# Designing a minibinder against phosphopantetheine adenylyltransferase

The target was phosphopantetheine adenylyltransferase from Methanosarcinaceae, an enzyme of coenzyme A biosynthesis. The site ran from a strand carrying Phe and Ser side chains, along an acidic loop, to neighbouring helices.

Target sequence: MVKVVLGGTFEYLHAGHSRLIDKAFLILKESGGGCVHIGLTSDEMAGKKNHAVSEYSVRKNELEKYTAALIEKNGLSKDCCFISKLDDPIGPAAAGDYDYIVVSPETRKGAEKINQIRRDSGLKEIRICEVDFVMADDKIPISSTRIYNGEIDKNGRVQR

Starting binder, 63 residues: QLEPEAERMISLAIKKEGGREIYIVTYDDRGRLRRREFSTARDMVRAYRRVVRELARELRAQQ

Backbone model:
Amino acid sequence: MVKVVLGGTFEYLHAGHSRLIDKAFLILKESGGGCVHIGLTSDEMAGKKNHAVSEYSVRKNELEKYTAALIEKNGLSKDCCFISKLDDPIGPAAAGDYDYIVVSPETRKGAEKINQIRRDSGLKEIRICEVDFVMADDKIPISSTRIYNGEIDKNGRVQR
Amino acid sequence: QLEPEAERMISLAIKKEGGREIYIVTYDDRGRLRRREFSTARDMVRAYRRVVRELARELRAQQ
Repeated sequence: MVKVVLGGTFEYLHAGHSRLIDKAFLILKESGGGCVHIGLTSDEMAGKKNHAVSEYSVRKNELEKYTAALIEKNGLSKDCCFISKLDDPIGPAAAGDYDYIVVSPETRKGAEKINQIRRDSGLKEIRICEVDFVMADDKIPISSTRIYNGEIDKNGRVQR
Repeated sequence: QLEPEAERMISLAIKKEGGREIYIVTYDDRGRLRRREFSTARDMVRAYRRVVRELARELRAQQ
């Protein structure tokens, strides 16, 4: 039984976010089951971005829709996903029992800090599973800021 | 196992104060918000794990 953790704001569930989430549930499926813990940033934490972000409840609802569909598609237990509020980048991963943390190149440093805290606390390190960025049509990574600014859509298609 | 549900009732944070890191555990104790501060990551982790076990035990008792 495997435990996978990841975190994020997930504003505009774009293709980059999908890659992270899909990888987490693929790990579950390949391991014969387990659970995924998603840390969803609080409004205060998300408000540090340079663009407006939907409220936590809205972001949670969209994330729940996405994960529920993915759980069904992969034939996983309905109870295999837990979403909790994240008030700090280290979250429960610094202290809980987890096997994998899924990251992007942008968030890998956060996972390394988490493992530093775990080592300093006498805990086993979490295995870091890094996925690649999803590129937009212009070969620049998809990001929520670019979508907010009207540069691309959620699938990375360049907007005029 | 009720550990994942118990973990949703706890949050962790680090803040910096006077060049030092302060480690914080916040959790819901039967409707009351509890907050504990620690000077080390080790103490924060120990407290987190204790609180998870206590909350899981309470959830199990409600079966």

All structures and binding effects described here were computed, not measured. Each mutant was built on the best design so far, called the working design, and compared with it.

## The binder's strands and second helix

The first mutant combined K16E and T40R, and its predicted interface was about as good as the working design's. Neither binder position held a steady contact before or after, which probably explained the tolerance for changed charges. Binder Tyr23 picked up packing against target Ile117, but the edits were not kept.

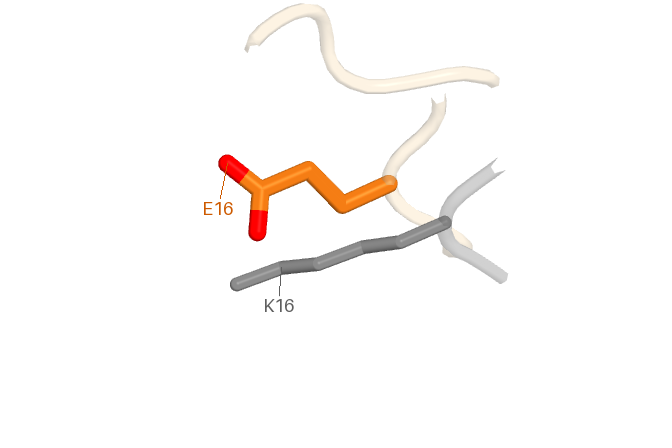
Close-up of K16E, with the old side chain gray and the new one orange; target residues, blue in these views, are too distant to be drawn. Here and below, any dashes link polar atoms that lie close in one sampled model; the text follows the consensus of the predictions, so the two can differ.

Here A41H lowered predicted binding sharply. Ala41, in the binder's second helix, had only grazed target Ile117 and Ser121, and with histidine the complex could not be placed reliably. The bulky ring may have lacked room against the target helix.

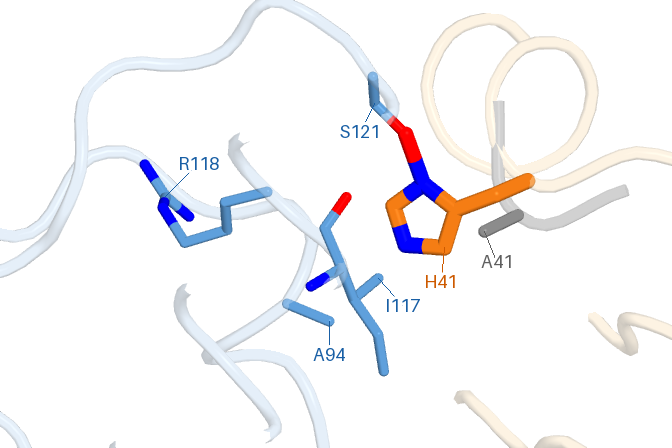
A41H with target Ala94, Ile117, Arg118 and Ser121.

The affinity of the mutant with S11P and E21A was estimated to be far lower, and no dependable binding arrangement emerged. Binder Ser11 had brushed target Asp87, while Glu21 had formed a salt bridge with target Lys113. Proline could have distorted the first strand and alanine removed the charge partner, but their effects could not be separated.

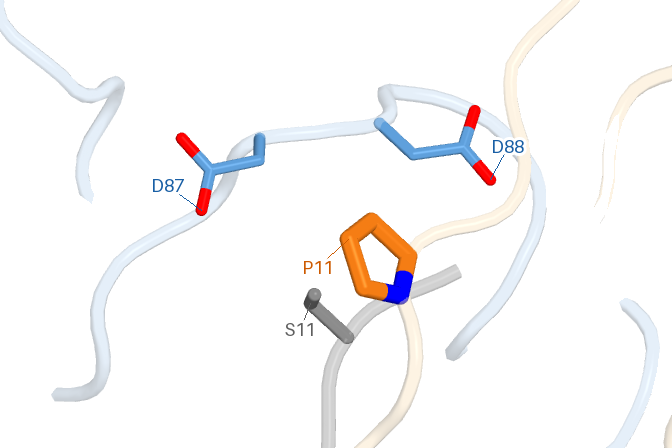
S11P with target Asp87 and Asp88.

The R42D mutant was expected to lose much of its affinity. Arg42, in the binder's second helix, had rested against target Ser121; with aspartate, the binder's position became uncertain. A negative charge near target Asp120 was a plausible cause.

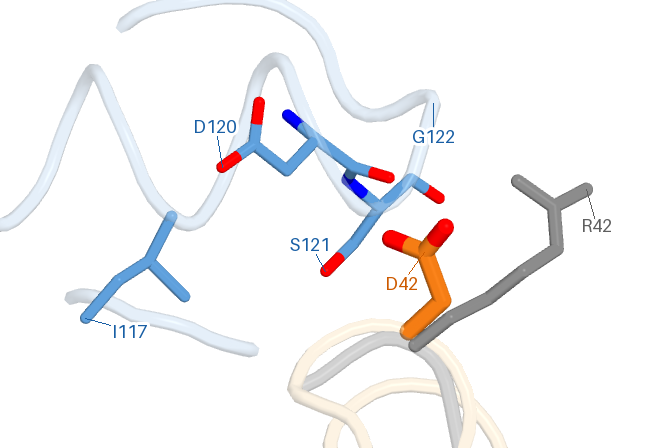
R42D laid onto the earlier design's pose, with target Ile117, Asp120, Ser121 and Gly122.

For E21Y, the predicted interface was far worse, with no trustworthy model of the complex. Tyrosine could not reproduce the salt bridge from the binder's second strand to target Lys113. This single edit suggested that the acid mattered, although the ring's bulk might also have interfered.

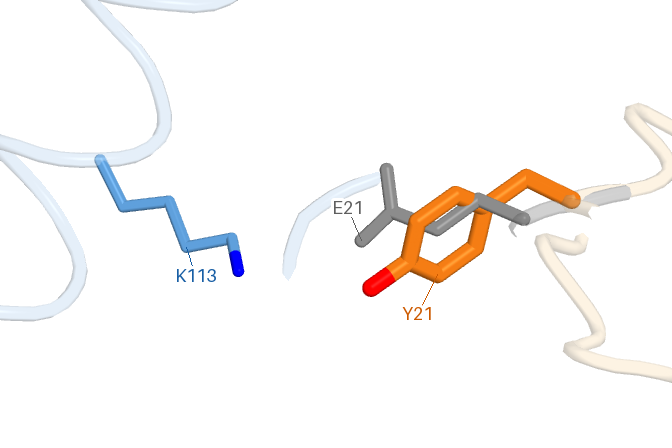
E21Y with target Lys113.

## The first helix and the adjoining strand

P4E kept predicted binding steady and was not retained. Pro4, in the binder's first helix, had packed against target His37 and Phe82, whereas glutamate merely skimmed target Lys3. The proline's packing therefore seemed dispensable.

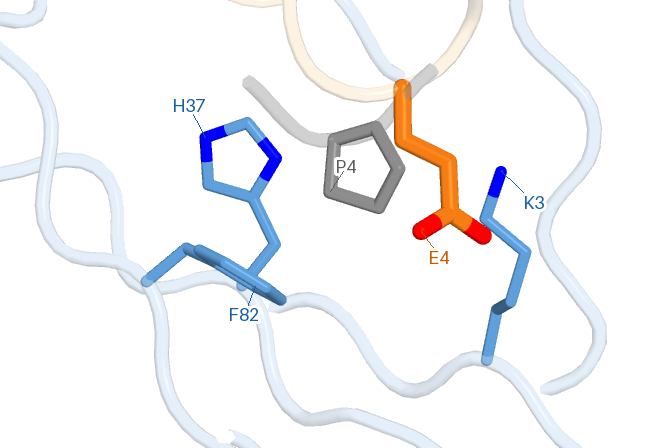
P4E with target Lys3, His37 and Phe82.

With I14V and M44Q together, estimated affinity fell far below the working design's, and the binder found no reliable placement. Binder Ile14 had made a backbone hydrogen bond to target Asp88 and packed on target Ile90, which Met44 of the second helix also touched lightly. A shorter side chain and a more polar one may have left Ile90 poorly covered, though neither edit was tested alone.

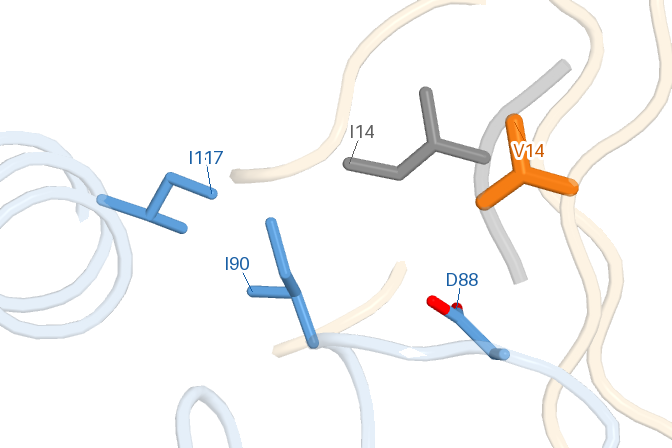
I14V with target Asp88, Ile90 and Ile117.

The mutant carrying P4H and E7L was predicted to gain a great deal of affinity, and it became the working design. In the binder's first helix, His4 retained proline's contact with target Phe82 but not with His37. Leu7 traded glutamate's hydrogen bond to target Tyr98 for packing on Phe82, while binder Arg8 lost its packing on target Ser84. Covering an aromatic ring with a nonpolar side chain plausibly helped, but the credit belonged to the pair.

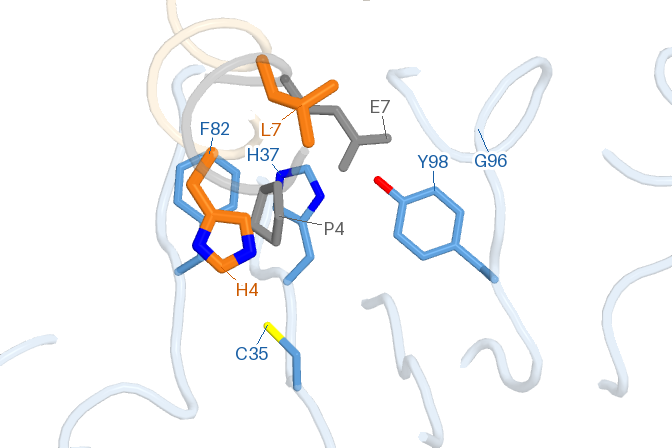
P4H and E7L with target Cys35, His37, Phe82, Gly96 and Tyr98.

## The second helix and the flanking contacts

The modelled interface for R42Y was about equal to the working design's, so Arg42 stayed. Tyrosine lay against target Ser121 as arginine had. Binder Tyr23 gained packing on target Ile117, and Ala41 on target Asp120 and Ser121. Position 42 apparently did not require a positive charge, even though aspartate had fared badly.

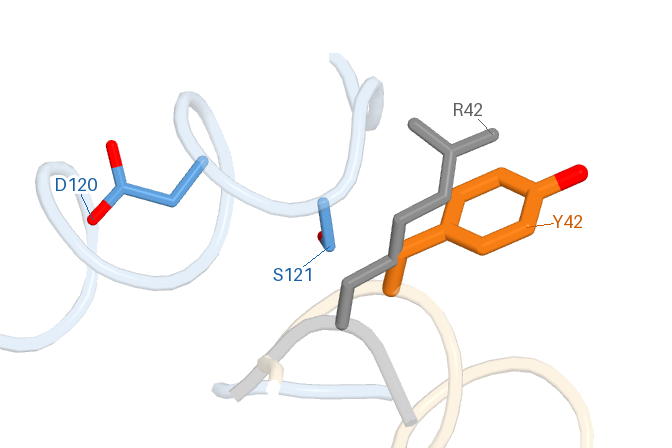
R42Y with target Asp120 and Ser121.

A41P left predicted binding essentially unchanged and was set aside. Where alanine had made only glancing contact, proline packed on target Asp120 and the binder's backbone hydrogen-bonded to Ser121. Binder Leu12, however, lost its contact with target Ile90. Compact proline presumably fitted where histidine had not.

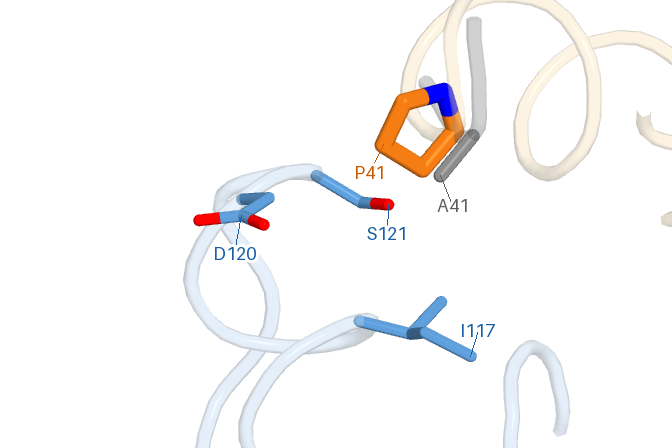
A41P with target Ile117, Asp120 and Ser121.

The mutant combining R8L and R42Q had a lower estimated affinity. In the working design, binder Arg8 packed on target Phe82 and hydrogen-bonded to the Ile83 backbone; leucine rested on Ser84 instead. Gln42 kept the contact with target Ser121 and added packing and a hydrogen bond to the Asp120 backbone, while binder Leu7 reached target His37. Losing the arginine's hold on the target strand was a possible cause, though the paired edits left this open.

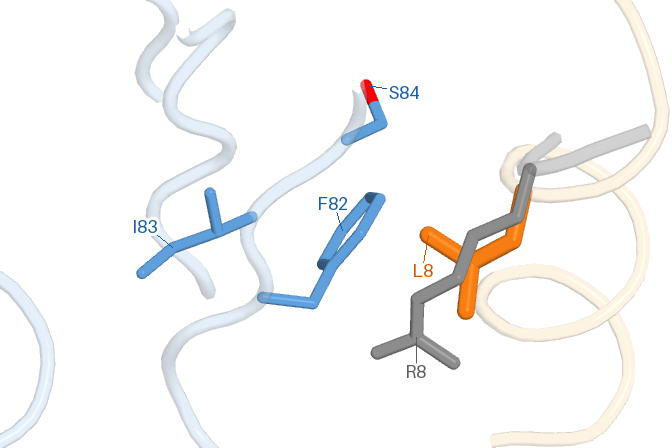
R8L with target Phe82, Ile83 and Ser84.

## The strands facing the target's loop

The A13G mutant was expected to gain affinity and became the working design. Ala13, in the binder's first strand, had packed on target Asp88, whereas glycine only grazed Asp88 and Ile90. Binder Tyr23 now packed on target Ile117 and Ala41 on Asp120 and Ser121, while Arg42 left Ser121. Removing the methyl group may have let the binder settle differently. The same new contacts had appeared with R42Y without benefit, so they did not fully explain the gain.

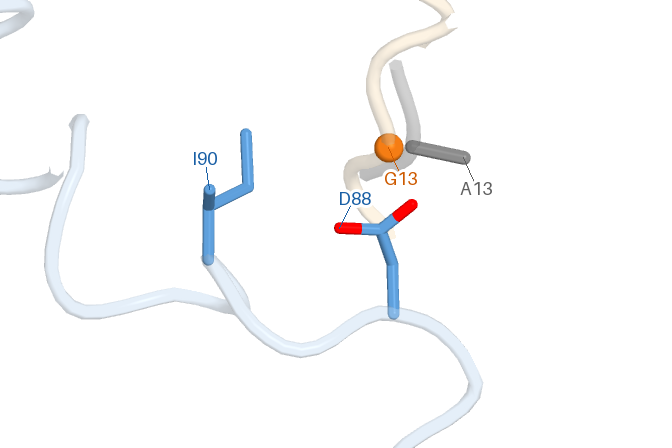
A13G with target Asp88 and Ile90.

For E5R with S11Q, the predicted interface was on a par with the working design's, and neither edit was kept. Position 5, in the binder's first helix, made no lasting contact as either residue. Gln11 reached farther than serine, packing on target Asp87 and hydrogen-bonding to the backbone of Lys85 and Asp87. Binder Leu12 lost its packing on target Ile90.

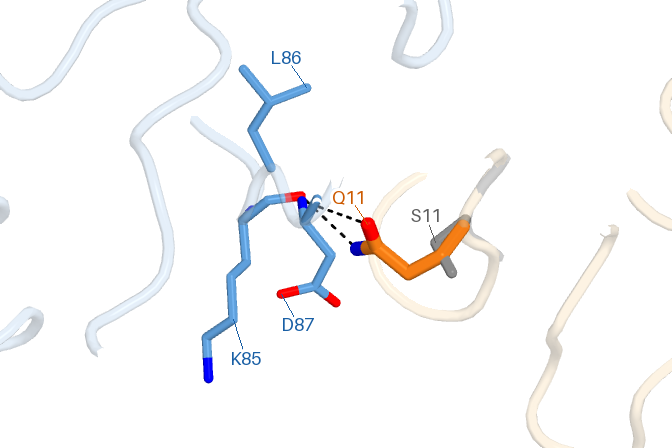
S11Q, from the mutant that also carried E5R, with target Lys85, Leu86 and Asp87.

S11Q alone also held predicted binding steady and was not adopted. Glutamine made the same contacts, this time without the loss at binder Leu12. Its new hydrogen bonds perhaps only replaced ones that these polar groups would otherwise make with water.

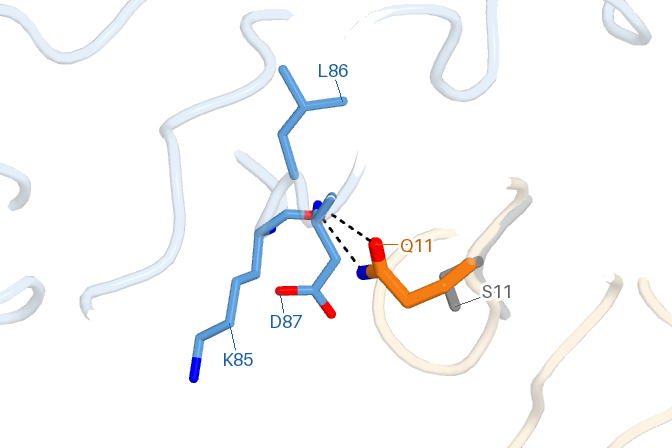
S11Q with target Lys85, Leu86 and Asp87.

Estimated affinity for G13D with Y23R was far lower, and the complex could not be modelled with confidence. Aspartate put a negative charge where binder Gly13 had approached target Asp88, and arginine replaced the second-strand ring that had packed on target Ile117. Either mismatch could have been responsible.

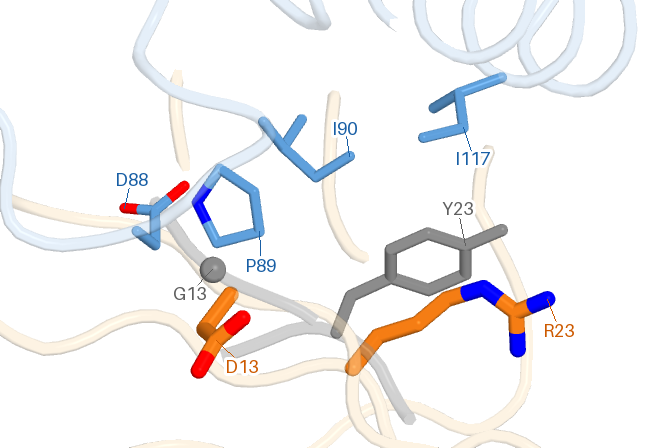
G13D and Y23R with target Asp88, Pro89, Ile90 and Ile117.

## The first helix against the target's strand

The R8T mutant was predicted to lose affinity. Threonine kept binder Arg8's packing on target Ser84 but lost the Phe82 contact and the hydrogen bond to the Ile83 backbone. Binder Leu12 left target Ile90, and Arg49 exchanged its salt bridge with target Asp97 for a hydrogen bond to the Gly96 backbone. Together with the mutant containing R8L, this suggested that arginine's reach and hydrogen bonding mattered.

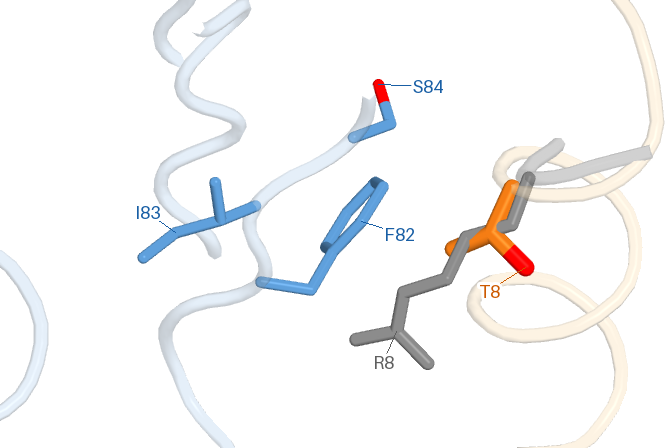
R8T with target Phe82, Ile83 and Ser84.

## What the target asked of a binder

The best design carried P4H, E7L and A13G. Its interface was modelled with confidence, and it was predicted to bind far better than the starting design.

Final sequence: QLEHEALRMISLGIKKEGGREIYIVTYDDRGRLRRREFSTARDMVRAYRRVVRELARELRAQQ

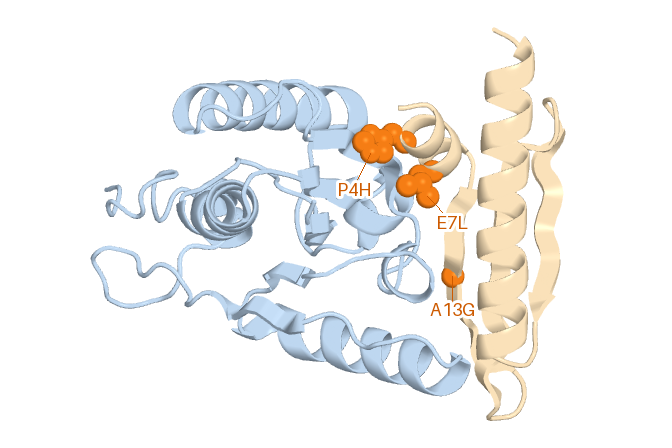
The final complex, with the target pale blue, the binder pale orange and the side chains changed from the start as orange spheres.

The predictions favored covering target Phe82 with binder His4 and Leu7, beside an Arg8 long enough to bond to the target's backbone. At the acidic loop they favored glycine at binder position 13, flanked by nonpolar Leu12 and Ile14 on target Ile90. On the second strand, the favored design paired Glu21 with target Lys113 and laid Tyr23 on Ile117.

In the binder's second helix, the predictions favored a compact residue at 41. Val45 and Tyr48 packed around target Ala95, and Arg49 paired with target Asp97 despite lying near Arg118, although these binder positions were never varied.

The predictions argued against histidine at binder position 41, aspartate at 42, replacing the acid at 21 and shortening Arg8. Extra hydrogen bonds at position 11 brought no predicted advantage.